The target is bacteriohemerythrin from Comamonadaceae.

Target sequence: MSSIAMNGFCWKDELLLGNTRMDEEHRTFALLIRGLLDAPDDALAVALDELVVHATQHFEEEDAWMRKLSFPAQACHMQEHAAVLMSAAGVRRRLRNGEFRVVRQFAAELAAWFPPHLQHLDSALAHWIFKHAWGGKPLVFRRNTPSTEAFVNAHVLL

Starting minibinder sequence: MSKAEKERKRYLIRRPKRMLSFLELVFGDDDDDDDDDDDDEDEDKAAKEKIKILKAQLKKVLNQ

Backbone model:
Amino acid sequence: MSSIAMNGFCWKDELLLGNTRMDEEHRTFALLIRGLLDAPDDALAVALDELVVHATQHFEEEDAWMRKLSFPAQACHMQEHAAVLMSAAGVRRRLRNGEFRVVRQFAAELAAWFPPHLQHLDSALAHWIFKHAWGGKPLVFRRNTPSTEAFVNAHVLL
Amino acid sequence: MSKAEKERKRYLIRRPKRMLSFLELVFGDDDDDDDDDDDDEDEDKAAKEKIKILKAQLKKVLNQ
Repeated sequence: MSSIAMNGFCWKDELLLGNTRMDEEHRTFALLIRGLLDAPDDALAVALDELVVHATQHFEEEDAWMRKLSFPAQACHMQEHAAVLMSAAGVRRRLRNGEFRVVRQFAAELAAWFPPHLQHLDSALAHWIFKHAWGGKPLVFRRNTPSTEAFVNAHVLL
Repeated sequence: MSKAEKERKRYLIRRPKRMLSFLELVFGDDDDDDDDDDDDEDEDKAAKEKIKILKAQLKKVLNQ
């Protein structure tokens, strides 16, 4: 069982992926997970809402990049994002009905999920973005021009 | 095979179970069949159907 899901969960530099935007978003996400883990019962609703707002926005950005750049593993990646958001919506409804234990279980599941999600899925996405949109050789856009059709190593970046 | 490659493969094999753990929080002990005390039943029904489909997909992967 992951020790990160317990009282040891926090942001650590080993979670950095080298994409500035993703790293900023991931640091905020980790802080929000920690906040949810630590929240007393009367603060769970606010903590959960702040986390869901951030997660929704963050996942939408990643999903948009995956679609735009035709990331090969996007289906698996988006499935994880969808599962987290679907769970959060249901947990929020249960919290409104007075079930705060499920919110604590959700926070523990997030803490266990977050580091390996970054390490194994977001790292691949960050690498793909670097190759196709950022400082690498972006091969995802091709132009139909009458003069020259072979854009093998240089294309317009987004 | 490197240590990193082994860990990645282990993650990919285990991920359906992790995702199911998230979805099971939504269901909890709500095997109730005839409650309609919510005022947006159509939205709940659509959300429950999406969750059911995703749960079935994940269970298929786990059983293979």

All structures and effects on binding described here are inferred by computation, not observed in experiments.

The first step puts phenylalanine in place of the binder's Tyr11, which hydrogen-bonds to target Glu80 and rests against Pro116, His120 and Leu121. The substitution is expected to reduce affinity sharply. No reliable pose emerges, and since only a hydroxyl is removed, its hydrogen bond may help anchor the starting design.

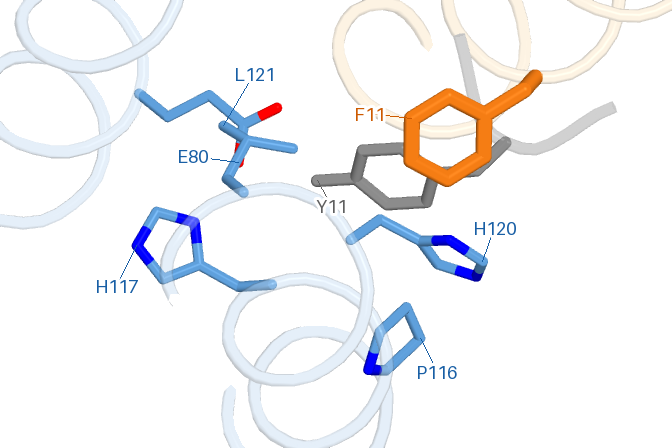
Phenylalanine (orange) in place of Tyr11 (gray), with target Glu80, Pro116, His120 and Leu121 (blue). Throughout, dashed lines are the polar contacts of just the one model drawn; a bond that most other predictions lack is treated as absent in the text.

Next comes isoleucine in place of Glu43, a residue of the binder's second helix with no lasting target contact. The calculation favors this variant, which becomes the parent sequence. Ile43 packs against target Met86, plausibly a better partner for a hydrocarbon than for a carboxylate. Meanwhile, binder Arg18 takes over a salt bridge to target Glu80 from Arg15.

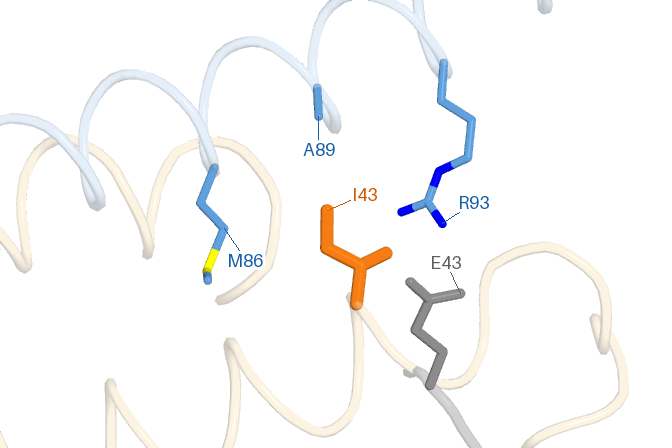
Isoleucine in place of Glu43, the old binder overlaid on the new pose, near target Met86, Ala89 and Arg93.

Tyrosine is then tried in place of Arg15, which touches target Cys76 and hydrogen-bonds to Gln79. Affinity is expected to fall. The ring lies against target Glu80 and Trp113, and binder Arg18 loses its bridge to Glu80, perhaps leaving that acid without a charged partner.

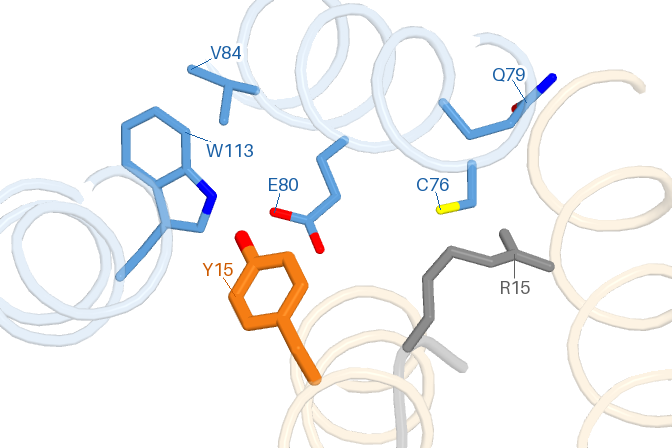
Tyrosine in place of Arg15, with target Cys76, Gln79, Glu80 and Trp113.

The following step combines alanine in place of Ser21, leucine in place of Phe22 and glycine in place of Asp35. Ser21 grazes target Glu109 and Asp35 has no stable partner, while Phe22 contacts target Val84, Ser87, Phe106, Glu109, Leu110 and Trp113. The set is expected to enhance affinity and is carried forward. Ala21 packs on Glu109, Leu22 keeps most of the ring's contacts, and binder Arg15 regains its salt bridge to Glu80. The fit may be easier, but no single substitution can be credited.

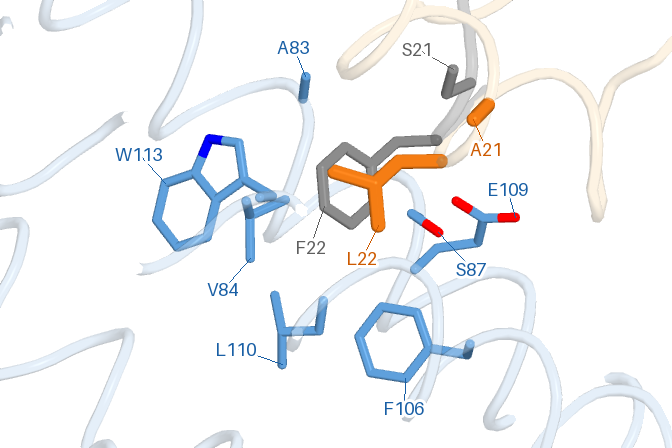
Leucine in place of Phe22 and alanine in place of Ser21, with target Ser87, Phe106, Glu109 and Trp113.

Lysine now goes in place of both Arg18 and Leu25, with valine in place of Ile43. On the target, Arg18 touches Pro116, Leu25 touches Val102, Gln105 and Phe106, and Ile43 touches Met86. The calculation strongly disfavors the combination and finds no dependable pose. A charge in the largely nonpolar setting of Leu25 is one possible cause.

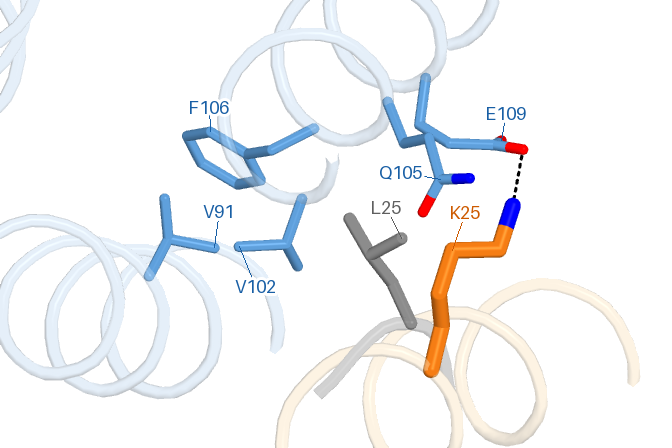
Lysine in place of Leu25, with target Val102, Gln105 and Phe106.

Glutamate in place of Arg15 alters a residue that now hydrogen-bonds to target Gln79 and the Cys76 backbone and pairs with Glu80. A large drop in affinity is expected. Glu15 still lies against Cys76 and Glu80, but the hydrogen bonds vanish and attraction probably turns to repulsion.

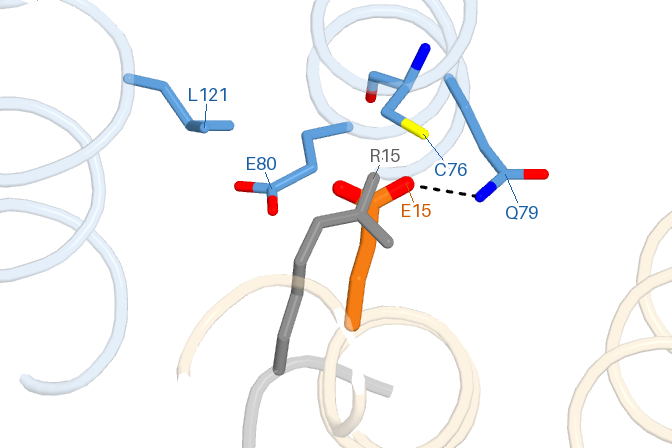
Glutamate in place of Arg15, with target Cys76, Gln79 and Glu80.

Another step uses phenylalanine in place of Arg15, glutamate in place of Leu22 and tryptophan in place of Asp32. Arg15 has the polar partners just described, Leu22 lies among target Phe106, Glu109, Leu110 and Trp113, and Asp32 only brushes target Arg94. The variant is heavily disfavored, with no credible pose. Losing the salt bridge and burying an acid near Glu109 could both contribute.

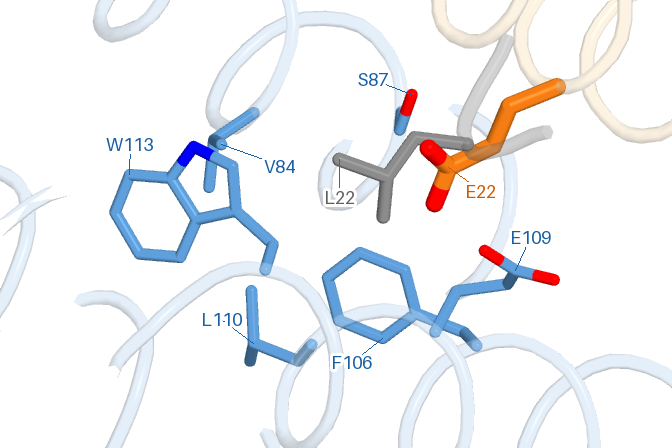
Glutamate in place of Leu22, with target Phe106, Glu109, Leu110 and Trp113.

Glutamate in place of Asp40 lengthens a side chain that forms salt bridges with target Arg93 and Arg96. Expected affinity is essentially unchanged, and the parent sequence stays. Both bridges persist, suggesting that either acid can reach.

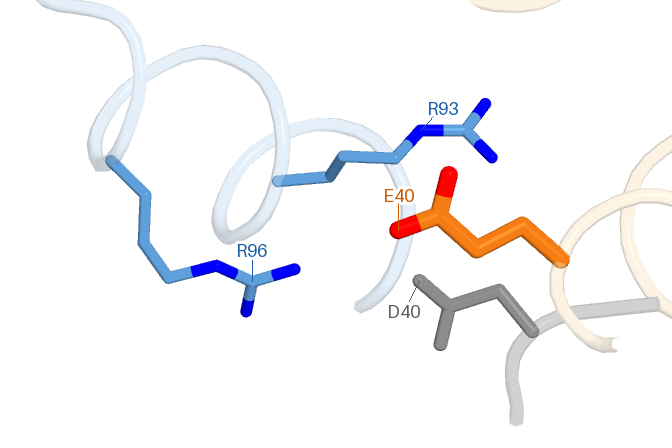
Glutamate in place of Asp40, with target Arg93 and Arg96.

The next variant has phenylalanine in place of Leu22, alanine in place of Val26, tryptophan in place of Phe27 and methionine in place of Asp32. Leu22 and Asp32 sit as before, Val26 contacts target Gly90, Val91 and Arg94, and Phe27 covers target Met86 and Gly90. The calculation disfavors it by a wide margin. The binder shifts: Phe22 recovers its original contacts, Ala26 loses Val91 and Arg94, Trp27 reaches target Ala89 and Arg93, and Met32 finds no partner. Redistributing bulk along this face may unseat the helix.

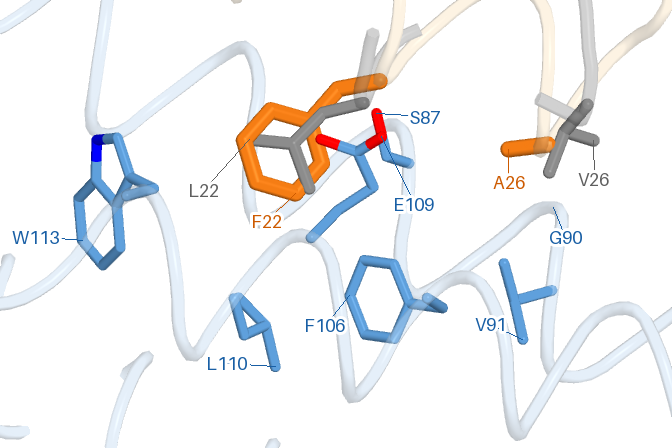
Phenylalanine in place of Leu22 and alanine in place of Val26, with target Ser87, Gly90, Val91 and Trp113.

Leucine in place of Met19 is then joined by glycine in place of Asp29, glutamate in place of Asp40 and methionine in place of Lys50. Met19 touches target Gln79, Glu80 and Ala83, Asp29 has no regular contact, Asp40 pairs with the two target arginines, and Lys50 touches target Met86. Affinity is expected to rise, making this the parent sequence. Leu19 retains only Glu80, Gly29 stays free and Glu40 keeps both bridges, while Met50 spreads across Gln79, Ala83 and Met86. That broader, uncharged packing may help, though it is not tested alone.

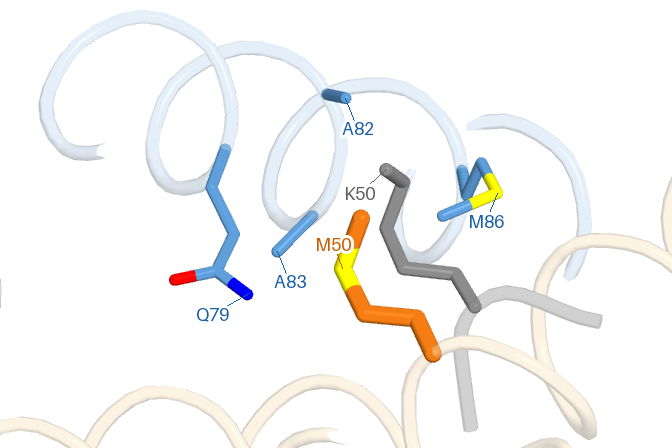
Methionine in place of Lys50, with target Gln79, Ala83 and Met86.

A further step brings proline in place of Arg18, glutamate in place of Leu19, valine in place of Leu23 and arginine in place of Glu40. Their target partners are, respectively, Pro116; Glu80; Ala83 and Met86; and Arg93 and Arg96. This is expected to reduce affinity greatly, and the pose becomes uncertain. Proline tends to break helices, and both Glu19 and Arg40 would face like charges.

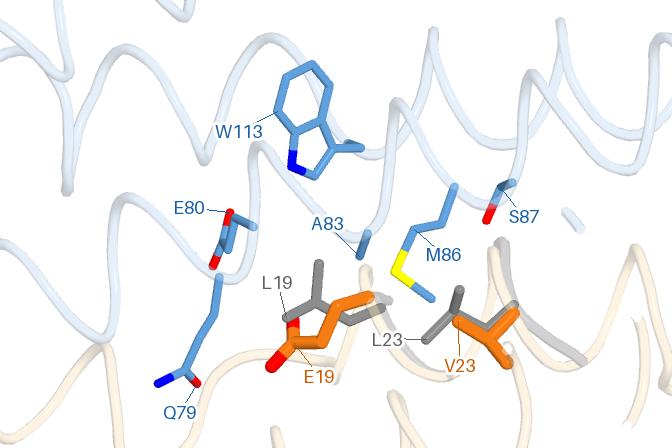
Glutamate in place of Leu19 and valine in place of Leu23, with target Glu80, Ala83 and Met86.

Next are lysine in place of Arg8, asparagine in place of Arg15, glutamine in place of Glu40 and threonine in place of Ala47. Arg8 skims target Leu157, Arg15 and Glu40 hold their salt bridges, and Ala47 touches target Met86. The calculation disfavors the set. In a shifted pose, Lys8 meets target His120, Asn15 turns to target Trp113, Gln40 disengages and Thr47 stays on Met86. The lost charge pairs are a likely cost.

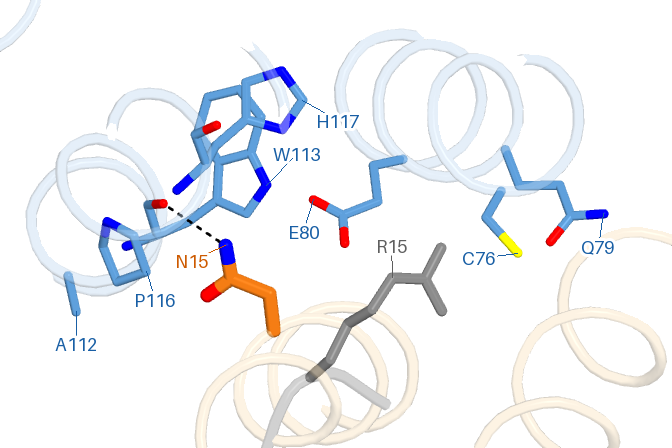
Asparagine in place of Arg15, with target Cys76, Gln79, Glu80 and Trp113.

Asparagine in place of Arg8 accompanies glutamate in place of Asp30, valine in place of Ile43 and arginine in place of Asp44. Arg8 and Ile43 now make only glancing contact, Asp30 makes none consistently, and Asp44 pairs with target Arg93. The calculation is indifferent, so the parent sequence is retained. Val43 packs on target Met86 and the other three have no steady partners, suggesting that the Asp44 bridge is dispensable.

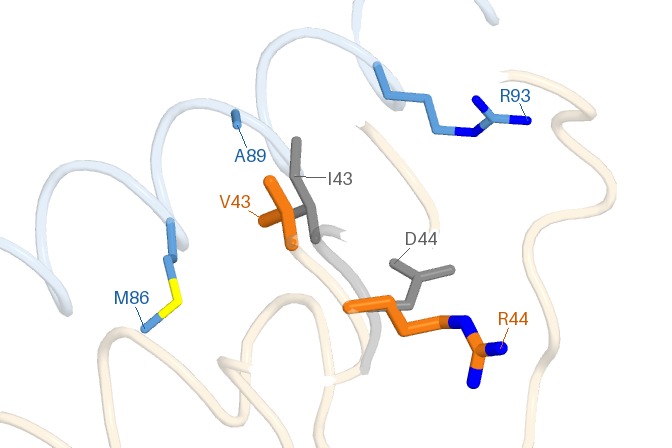
Valine in place of Ile43 and arginine in place of Asp44, with target Met86, Ala89 and Arg93.

The next step takes tyrosine in place of Leu12, lysine in place of Leu22, isoleucine in place of Ala47 and glutamate in place of Gln57. Leu12 and Gln57 just reach target Leu158 and Gln79, respectively; Leu22 packs on target Phe106, Glu109 and Trp113, and Ala47 on Met86. Expected affinity falls steeply, and no pose is trustworthy. Burying a charge at position 22 may again be responsible.

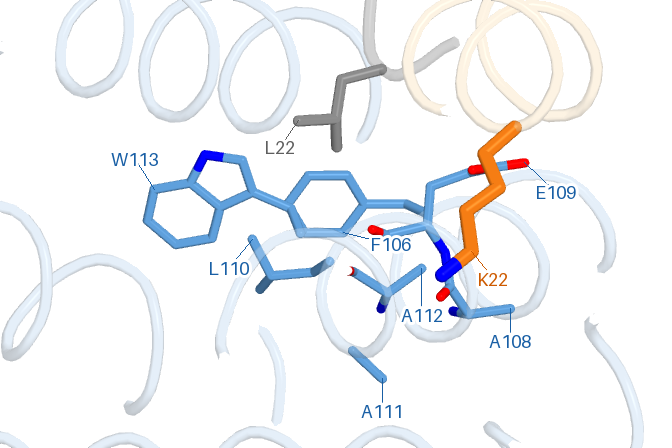
Lysine in place of Leu22, overlaid on the earlier pose, with target Phe106, Glu109 and Trp113.

Methionine in place of Arg18, histidine in place of Leu23 and glutamate in place of Leu25 follow. On the target, Arg18 rests on Pro116, Leu23 on Ala83 and Met86, and Leu25 on Val102, Gln105 and Phe106. The result is strongly disfavored. Met18 adds target Trp113 and His23 hydrogen-bonds to the Ala83 backbone, but Glu25 keeps only Gln105. Giving up nonpolar packing probably outweighs the gains.

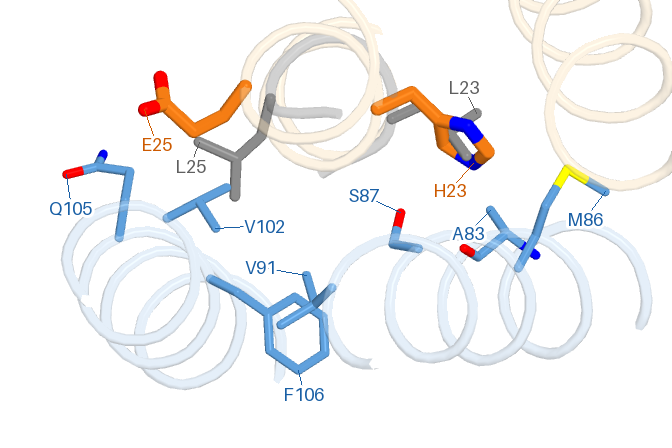
Glutamate in place of Leu25 and histidine in place of Leu23, with target Ala83, Met86, Val102, Gln105 and Phe106.

In the binder's loop, serine goes in place of Asp32 and Asp37, and tyrosine in place of Asp36; none has a persistent target contact. No appreciable change in affinity is expected, and the parent sequence stands. The new residues also stay unengaged, which probably explains the tolerance.

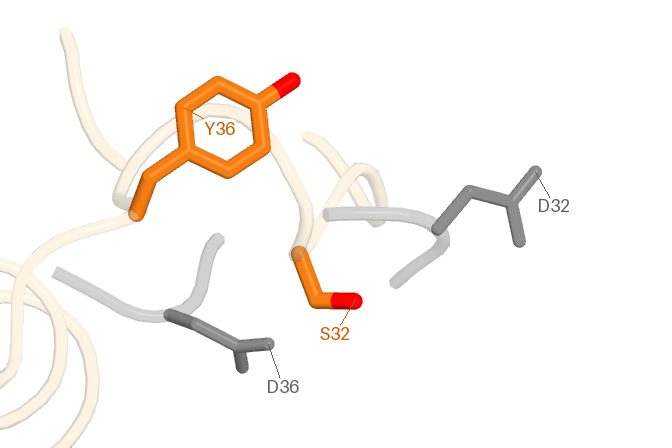
Tyrosine in place of Asp36 and serine in place of Asp32, with no target residue close enough to show.

Tyrosine in place of both Leu23 and Ala47 is paired with histidine in place of Val26. Leu23 and Ala47 share target Met86, while Val26 contacts target Gly90, Val91 and Arg94. The calculation weighs heavily against this variant. Both tyrosines touch Met86 and His26 hydrogen-bonds to the Met86 and Gly90 backbones, but the binder moves and its Phe27 leaves Met86. The added rings may crowd the interface.

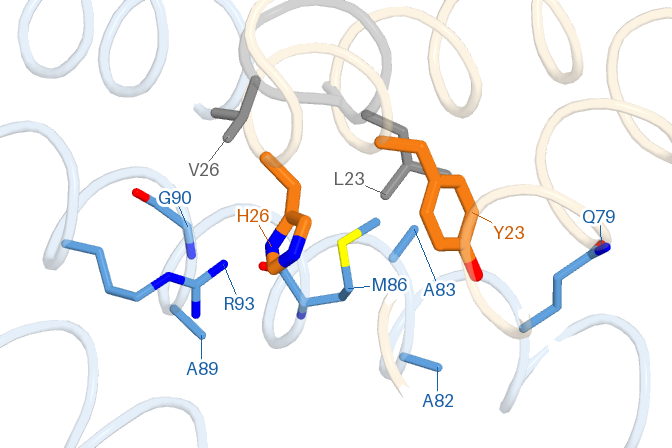
Histidine in place of Val26 and tyrosine in place of Leu23, with target Ala83, Met86 and Gly90.

Phenylalanine in place of Arg15 returns, with leucine in place of Ile53 and aspartate in place of Gln57. Arg15 engages target Cys76, Gln79 and Glu80, while the other two graze Gln79. A major loss of affinity is expected. Leu53 and Asp57 remain marginal, and Phe15 lies against Glu80 and target Trp113 without polar bonds, pointing again to the missing arginine.

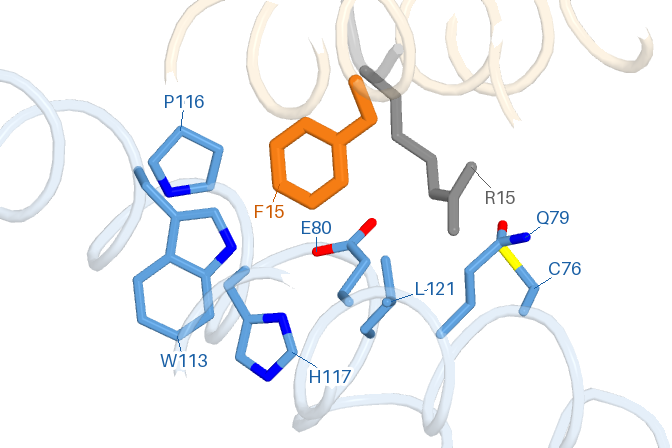
Phenylalanine in place of Arg15, with target Cys76, Gln79, Glu80 and Trp113.

Lysine is tried alone in place of Leu23, which packs on target Ala83 and Met86. It is expected to reduce affinity markedly. Lys23 keeps both contacts and hydrogen-bonds to the target's Ala82 backbone, but binder Val26 and Phe27 lose contacts. One hydrogen bond probably cannot repay placing a charge on this nonpolar patch.

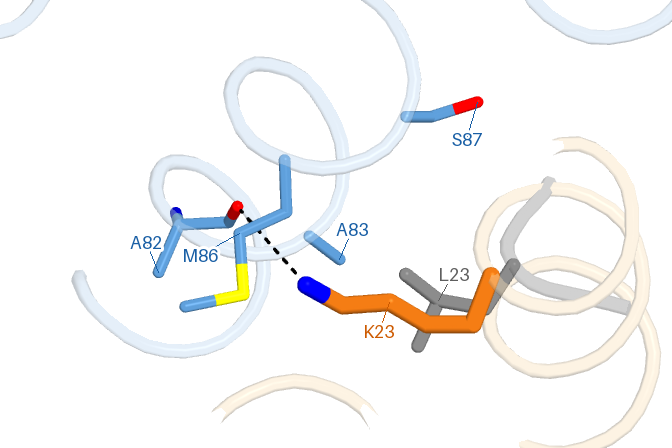
Lysine in place of Leu23, with target Ala82, Ala83, Met86 and Ser87.

The best design overall is the last parent sequence, carrying Leu19, Ala21, Leu22, Gly29, Gly35, Glu40, Ile43 and Met50. The calculation favors it strongly over the start and models its interface with confidence.

Final sequence: MSKAEKERKRYLIRRPKRLLALLELVFGGDDDDDGDDDDEEDIDKAAKEMIKILKAQLKKVLNQ

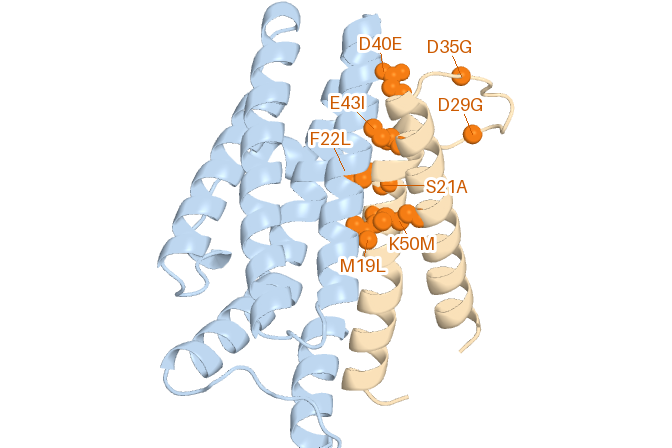
The final complex, with the target pale blue, the binder pale orange and side chains that differ from the start as orange spheres.

Against this target, the predictions favor a first helix with polar anchors followed by a nonpolar face. Binder position 15 prefers arginine, facing target Cys76, Gln79 and Glu80. Position 11 appears to need tyrosine, although its hydrogen bond to Glu80 is absent from the final model. Leucines at 22, 23 and 25, with Val26 and Phe27, cover the target surface around Ala83, Met86, Gly90, Val91, Phe106 and Trp113. On the second helix, the favored designs offer nonpolar residues at 43, 47 and 50 toward target Met86, and either acid at 40 toward Arg93 and Arg96. The tested loop positions look permissive.

The clearest things to avoid, from single substitutions, are an acid at 15 and lysine at 23. Combined substitutions also warn, less conclusively, against charges at 22 and 25, an acid at 19, a base at 40, proline within the first helix, and added bulk around target Met86 and Gly90.